A binder for ribosome-binding factor A from Alphaproteobacteria has to cover a surface where greasy and charged groups lie side by side. The target's helices expose leucine, isoleucine and aromatic rings among lysines and arginines, while the neighboring sheet mixes valines with aspartate. The chemical problem is to bury the nonpolar patches without leaving a charge cut off from water and lacking a partner.

The target sequence: MNEKKQPSNRQLKIGQQIRFLISNFFIKEDFVFENFDSKNLTVVDVVLSPDLKIAKIFVITNSFDTNKLLINELNNKSKLIQKKIALNLTSKFTPKLKFFFDNSFEYSDKINNILETINR

The starting minibinder, 81 residues long: SNYFEGKSPDEIELARFVAYRLPFIKDEGFKEKIFKKISKLPDKLIDVMIEMTEEEIKNVPNNVEKYKKLLSKLKKIKENQ

Structure prediction before any mutation:
Amino acid sequence: MNEKKQPSNRQLKIGQQIRFLISNFFIKEDFVFENFDSKNLTVVDVVLSPDLKIAKIFVITNSFDTNKLLINELNNKSKLIQKKIALNLTSKFTPKLKFFFDNSFEYSDKINNILETINR
Amino acid sequence: SNYFEGKSPDEIELARFVAYRLPFIKDEGFKEKIFKKISKLPDKLIDVMIEMTEEEIKNVPNNVEKYKKLLSKLKKIKENQ
């Protein structure tokens, strides 16, 4: 019984819905930020907690200036973004949002190990 | 749209990495090594990656060319199996 390794279908489905919604909000610039243009952000993944109460939103940018001000601004608007998500979901409950920069370097060893263990 | 049904947590994590993150990795040498290893995966897992990438092209409004590049590579790998 390893909940970290086996997300429920509901976690995955809601995560995908949130990912698509936020990506559209950012390209349409539904939210204005002081230090960056949201259409230059890419939402690469959304990971829900098992109880569906928290959504971790992983983002990347084309800018070399990945800084803490950008993530702070995203998280400062997290409640506003959550409210807009709630208008677009049929669910009674919308998770709280927490934004992070995605770090693909942390995945390379893990992904290589997975690839070597999966047989064809 | 339940393409993860019957897949292990490791298979799900791999498919999410390939479909969601791999198009944005700049290290071309790393990406080429990953594609070589993908070519050894079960056909049905590659199908999941293709379906996920097609869903990205359909629903996400930007970076379509990066996803189309990935889709082309995955389809070519599957054809050569």

All structures and outcomes here come from computational predictions of the interface, not from measurements. Each mutant is built on the best design so far, called the baseline, and changes are always made to the binder.

The first mutant has tryptophan in place of Phe4 and serine in place of Pro9. Phe4, in the opening loop, rests on target Leu12, and Pro9, in helix 1, meets target Gln6. The pair is worth a look, because it improves predicted binding. Trp4 spreads across the target's Leu12, Lys13 and Gln16, while Ser9 reaches its Lys4 and Gln6. The broader ring plausibly buries more surface, though either change could be responsible. Both enter the baseline.

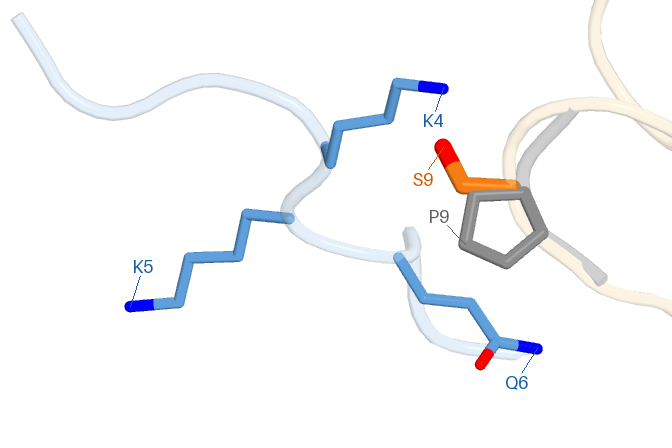
Serine (orange) in place of Pro9 (gray), with target Lys4, Lys5 and Gln6 in blue. Dashes in these pictures mark polar contacts in a single prediction; only those that persist from model to model count as bonds in the text.

In helix 2, binder Phe30 lies against target Ser108. Consider tyrosine in its place, which tends to leave predicted binding alone. The ring still meets Ser108, and its hydroxyl appears to find no partner. Phe30 stays.

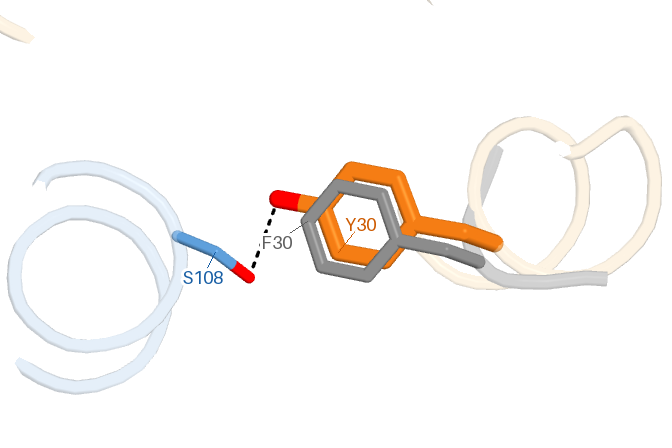
Tyrosine in place of Phe30, beside target Ser108.

Next come phenylalanine in place of Trp4 and tyrosine in place of Phe17. Trp4 covers target Leu12, Lys13 and Gln16, and Phe17, in helix 1, sits on target Tyr107 and Ile111. The modeled complex suggests that these changes loosen binding versus the baseline. Tyr17 adds a hydrogen bond to target Ser108, but Phe4 reaches only Leu12, and binder Arg21 loses its hydrogen bond to Tyr107. The losses may outweigh the new bond, and neither change is kept.

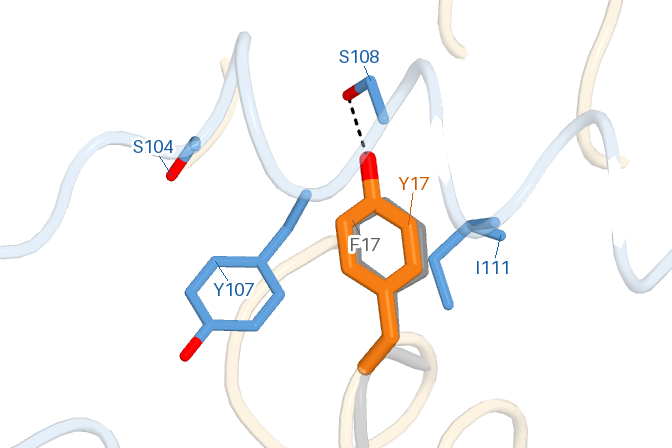
Tyrosine in place of Phe17, with target Ser104, Tyr107, Ser108 and Ile111.

Binder Tyr20, in helix 1, leans on target Arg19 and Asp45, while Asn63, in a binder loop, hydrogen-bonds to target Thr42. Asparagine in place of Tyr20, together with tyrosine in place of Asn63, greatly weakens predicted binding. Asn20 no longer reaches Asp45. Tyr63 bonds to the backbone of target Leu41 and Val43, but nearby binder Pro61 slips off target Asn24 and Ile27. A missing ring, a displaced loop or both could be to blame, and the pair is dropped.

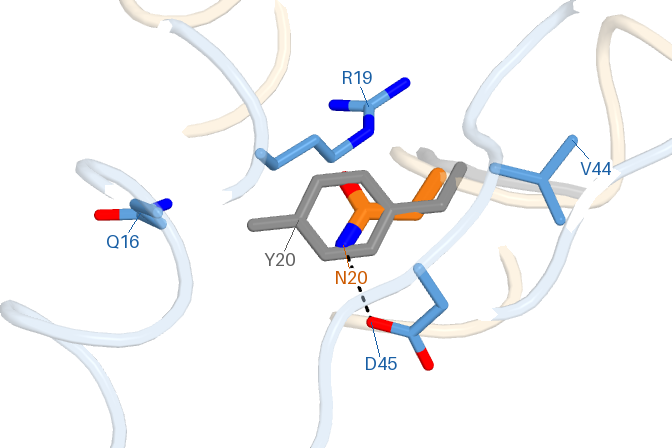
Asparagine in place of Tyr20, with target Gln16, Arg19, Val44 and Asp45.

Another mutant puts aspartate in place of Asn59, a helix 3 residue that contacts target Phe20 and makes a backbone hydrogen bond with target Asn24. Following this change, the binder is predicted to bind far more weakly. Asp59 stays on Phe20, but the hydrogen bond goes, and binder Glu55 leaves that ring. Since the side chain's shape hardly changes, the likely cost is a negative charge pressed against a nonpolar surface. Asn59 is retained.

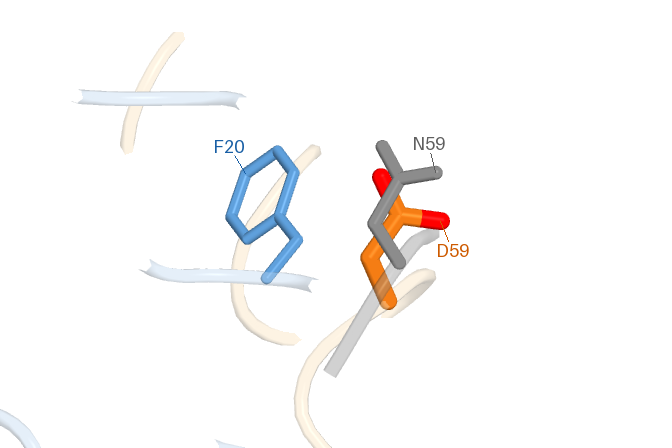
Aspartate in place of Asn59, beside target Phe20.

Back in the opening loop, binder Tyr3 hydrogen-bonds to target Gln16. Incorporating histidine in place of Tyr3 is expected to reduce affinity. His3 makes no lasting contact with the target, perhaps because its smaller ring cannot span the gap. The baseline keeps tyrosine.

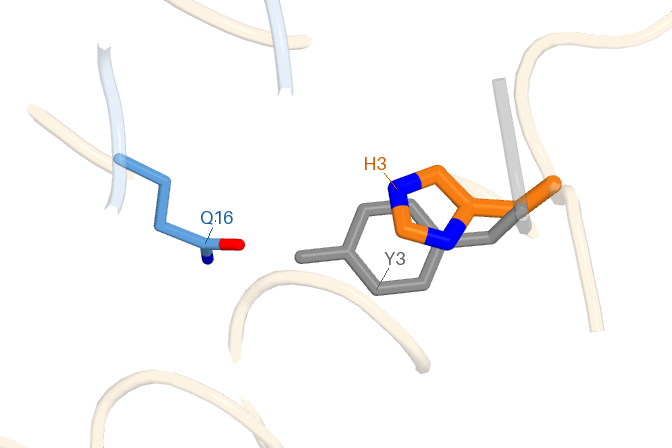
Histidine in place of Tyr3, with target Gln16.

Its neighbor Asn2 hydrogen-bonds to target Lys13. Aspartate in place of Asn2 is worth a look, because it adds a charge yet doesn't move predicted binding. A salt bridge to Lys13 replaces the hydrogen bond, but pairing charges costs both some hydration, which may cancel the gain. The change is not adopted.

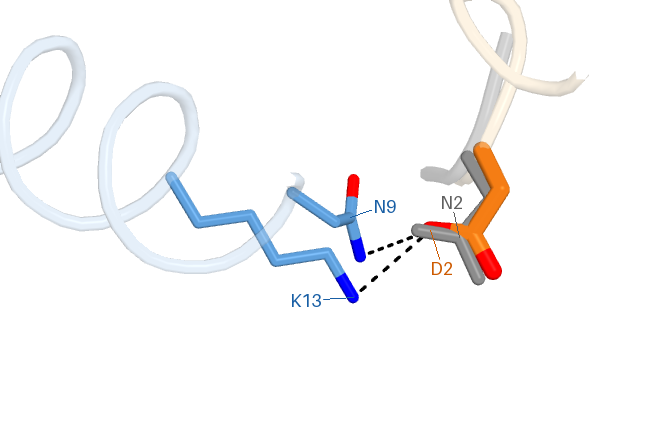
Aspartate in place of Asn2, with target Asn9 and Lys13.

Binder Phe17 presents a rigid ring to target Tyr107 and Ile111. Consider methionine in its place, which tends to worsen binding in the model. Met17 keeps both partners and adds target Lys110, while binder Asp10 and Glu13 lose their packing against target Ile114 and Lys110, respectively. A flexible chain probably fills this space less well than a flat ring, and Phe17 remains.

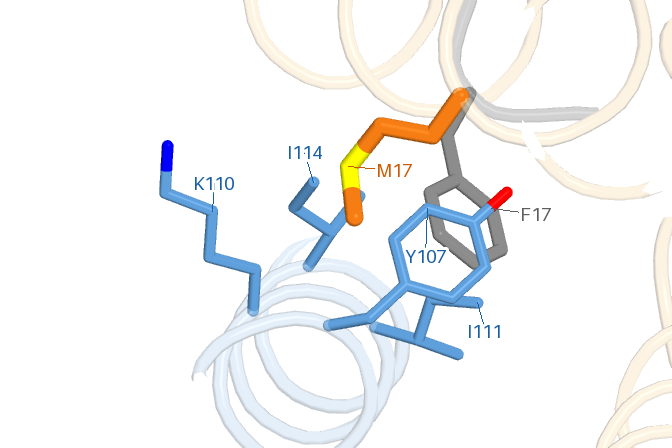
Methionine in place of Phe17, with target Tyr107, Lys110, Ile111 and Ile114.

A double mutant in helix 1 has tyrosine in place of Arg16 and tryptophan in place of Tyr20. Arg16 forms a salt bridge with target Asp45 and bonds to the backbone of target Val46, while Tyr20 lies on target Arg19 and Asp45. The modeled complex suggests that the pair makes no real difference to binding. Tyr16 turns to target Leu12 and Gln16, with hydrogen bonds to each, and Trp20 covers target Gln16, Arg19 and Val44. The new aromatic contacts seem to offset giving up Asp45. The baseline stands.

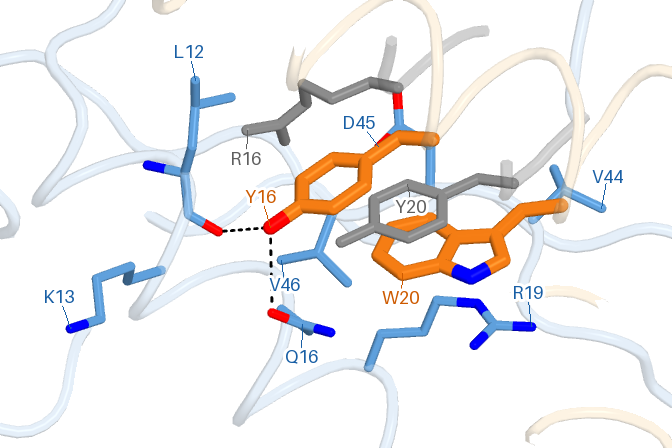
Tyrosine in place of Arg16 and tryptophan in place of Tyr20, with target residues including Leu12, Gln16, Arg19 and Asp45.

Binder Lys7, in the opening loop, uses its backbone to hydrogen-bond with target Gln6. Asparagine in place of Lys7 weakens computed binding. The bond survives, so the contacts don't explain the loss. Lysine is kept.

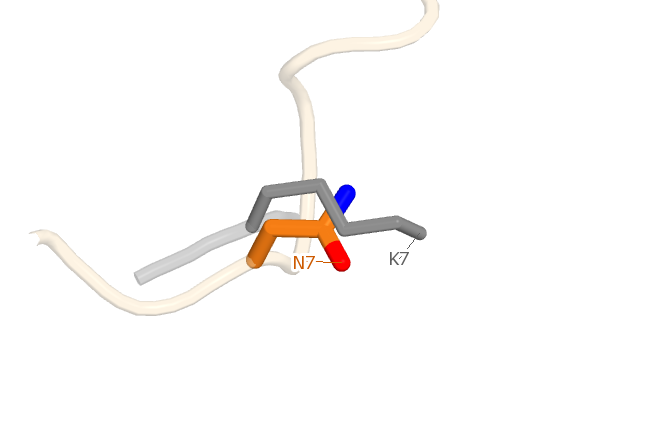
Asparagine in place of Lys7, with no target residue near enough to draw.

The next change is aspartate in place of Glu55, which rests against target Phe20 from helix 3. With this shorter side chain, the binder is predicted to bind more strongly. Asp55 only grazes target Gln16 and Phe20, while binder Arg16 and Glu56 gain packing against target Leu12 and Arg19, respectively. Drawing a carboxylate back from the aromatic ring may be the benefit, which would fit the result at position 59. Asp55 joins the baseline.

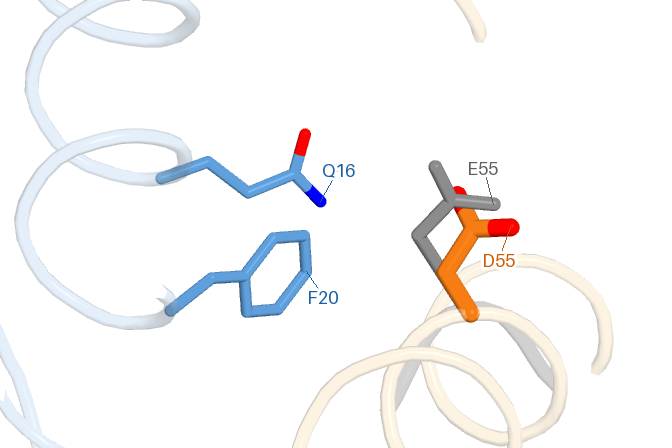
Aspartate in place of Glu55, with target Gln16 and Phe20.

Binder Tyr20 contacts target Arg19 and Asp45, whereas Lys26, in the loop after helix 1, has no stable partner on the target. Incorporating leucine in place of Tyr20 and asparagine in place of Lys26 is predicted to reduce affinity. Leu20 holds Asp45 but loses Arg19, and Asn26 stays out of contact. The lost ring is the likelier cause, since aromatic faces pair well with arginine, but this mutant cannot separate the changes. Both are discarded.

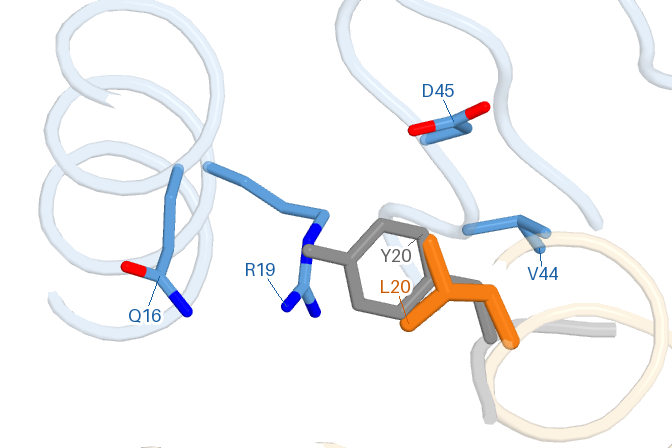
Leucine in place of Tyr20, with target Gln16, Arg19, Val44 and Asp45.

Tyrosine in place of Phe30 returns on the updated baseline, where the original ring still meets target Ser108. The repeat is worth a look, because again it doesn't move predicted binding. Tyr30 only brushes target Ser108 and Ile111, and binder Lys37 loses its hydrogen bond to target Asn112, suggesting that these contacts have some slack. Phenylalanine stays.

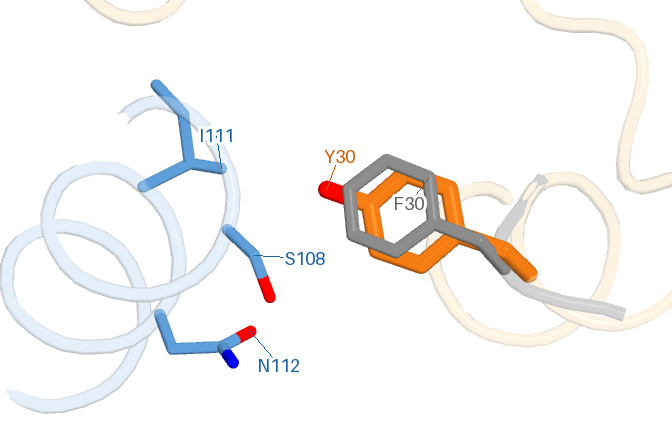
Tyrosine in place of Phe30, with target Ser108, Ile111 and Asn112.

Consider alanine in place of Phe17, which removes the ring lying on target Tyr107 and Ile111 and tends to worsen modeled binding. Ala17 still touches both, but binder Arg21 no longer nestles against target Asp45 and Asp102. A methyl group presumably buries too little surface, even with the same neighbors. The mutant is set aside.

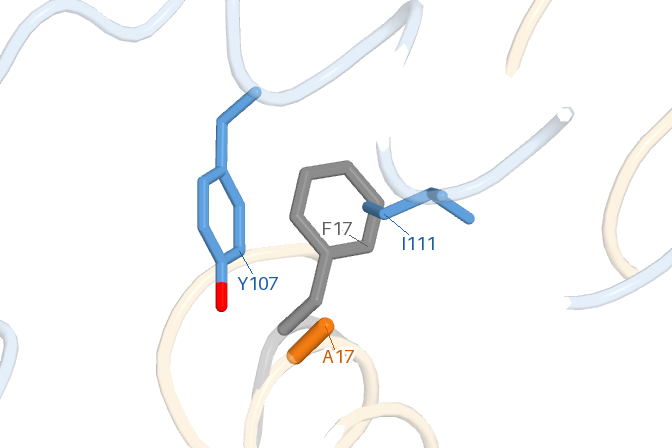
Alanine in place of Phe17, with target Tyr107 and Ile111.

Tryptophan in place of Tyr3 replaces the side chain that hydrogen-bonds to target Gln16. The modeled complex suggests that binding stays about level with the baseline. Trp3 merely skims Gln16, while binder Trp4 leaves that residue and bonds to target Asn9. The tyrosine's bond therefore seems dispensable when a large ring lets the loop settle differently, something histidine may not allow. Tyr3 remains.

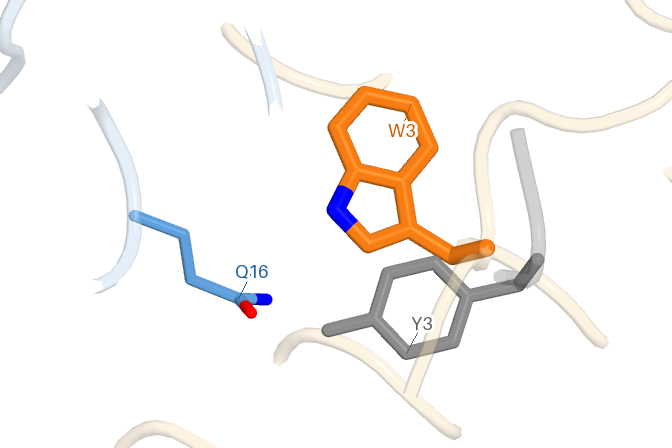
Tryptophan in place of Tyr3, with target Gln16.

Binder Pro42, in the loop between helices 2 and 3, makes only glancing contact with target Ile118. Alanine in place of Pro42 weakens predicted binding. Ala42 has no steady hold on the target, but so faint a lost contact explains little. Proline's rigidity may help position binder Leu41 and Leu45 against Ile118, and it is retained.

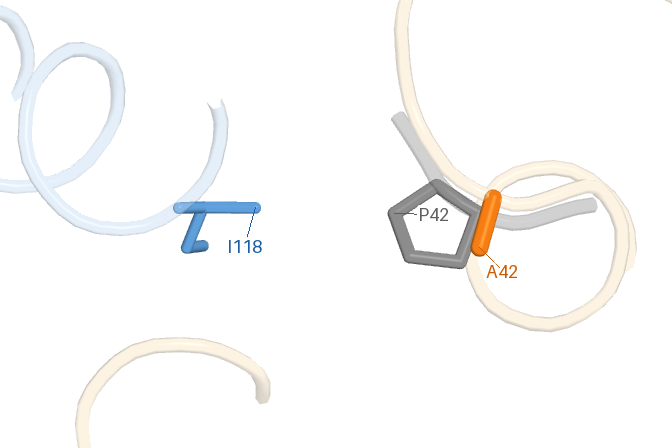
Alanine in place of Pro42, with target Ile118.

In helix 3, aspartate goes in place of Glu56, which lies along target Arg19 and forms a salt bridge with it. Following this change, the binder binds more strongly in the model. Asp56 keeps the salt bridge without the packing, and binder Tyr20 gains contact with target Val44. The shorter acid may hold the same charge pair with less flexibility to give up. Asp56 is carried forward.

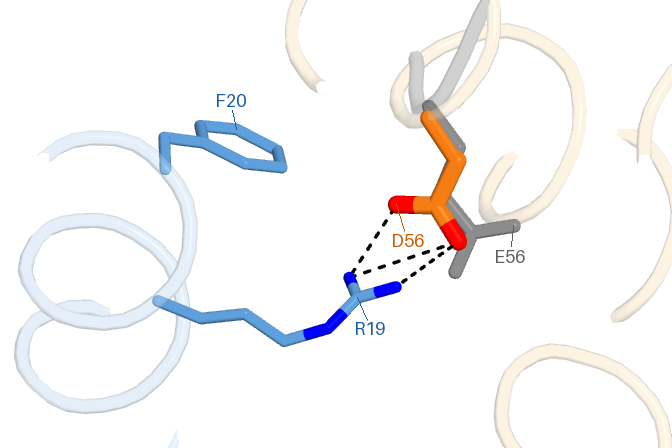
Aspartate in place of Glu56, with target Arg19 and Phe20.

Binder Lys37, in helix 2, hydrogen-bonds to target Asn112 and rests on target Leu115. Incorporating arginine in place of Lys37 is not expected to alter affinity. Arg37 stays on Leu115 and swaps the hydrogen bond for a salt bridge with target Glu116, apparently an even trade. The baseline keeps lysine.

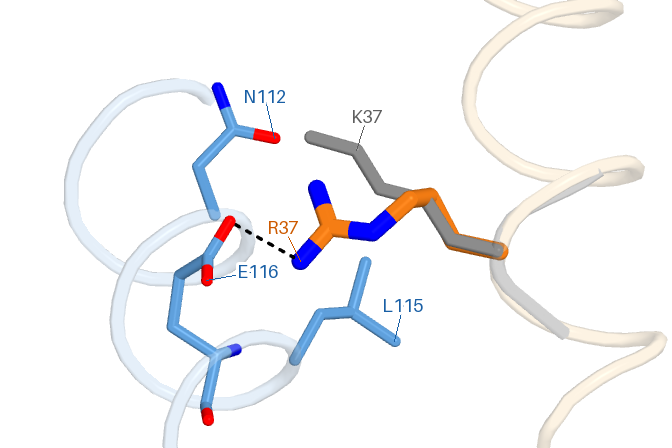
Arginine in place of Lys37, with target Asn112, Leu115 and Glu116.

Aspartate in place of Asn2 comes up again, with the asparagine now hydrogen-bonded to target Asn9. It is worth another look, because it still doesn't move predicted binding. Asp2 keeps that bond and adds a salt bridge to target Lys13, but water probably competes well for charges so near the end of the chain. Asn2 stays.

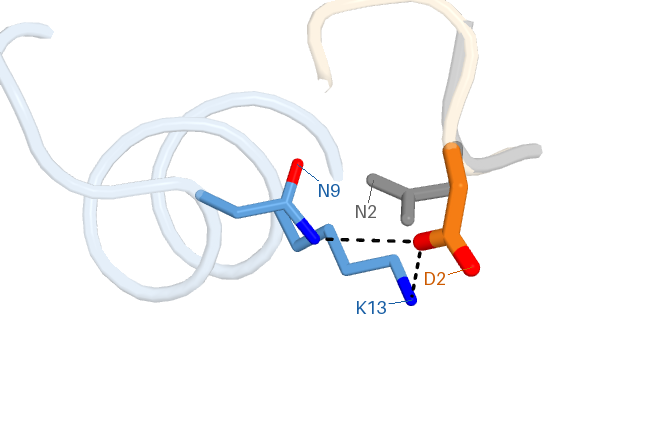
Aspartate in place of Asn2, beside target Asn9 and Lys13.

The best design overall has tryptophan in place of Phe4, serine in place of Pro9, and aspartates in place of Glu55 and Glu56. It is predicted to bind far better than the starting design, and its interface is modeled with confidence.

Its sequence: SNYWEGKSSDEIELARFVAYRLPFIKDEGFKEKIFKKISKLPDKLIDVMIEMTEDDIKNVPNNVEKYKKLLSKLKKIKENQ

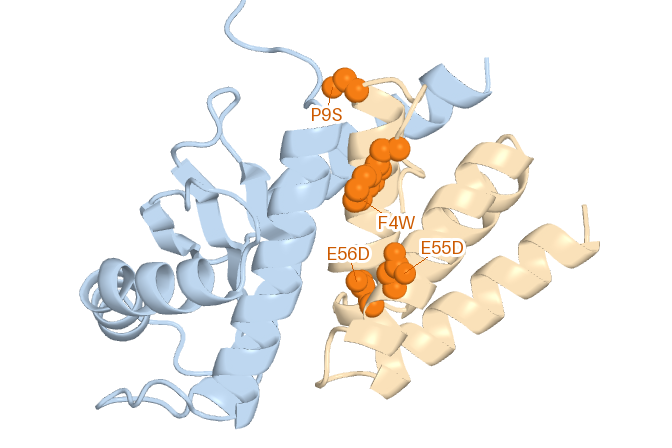
The whole final complex, with the target pale blue, the binder pale orange and side chains that differ from the start as orange spheres.

For this target, the predictions favor a binder whose first helix carries aromatic rings flanked by complementary charges. Phenylalanine at position 17 suits target Tyr107 and Ile111 better than methionine or alanine does. An aromatic ring also seems preferred at position 20, over target Arg19, though the evidence comes only from double mutants. The same caution applies to tryptophan at position 4, favored alongside Ser9. In the final model, binder Arg16 and Arg21 pair with target Asp45, binder Phe24 covers the sheet, and binder Leu14, Leu41 and Leu45 bury the nonpolar face of the target's helix around Leu115. Of these, only Arg16 is varied, and it appears replaceable when new aromatic contacts compensate.

On helix 3, the predictions favor short acids at positions 55 and 56, one standing back from target Phe20 and the other paired with target Arg19, along with neutral asparagine at 59. In the binder's loops, they favor a large aromatic at position 3 and keeping Lys7 and Pro42. They argue against shrinking the rings at the interface or pressing a negative charge onto target Phe20, and they offer little reward for extra salt bridges from binder positions 2 and 37.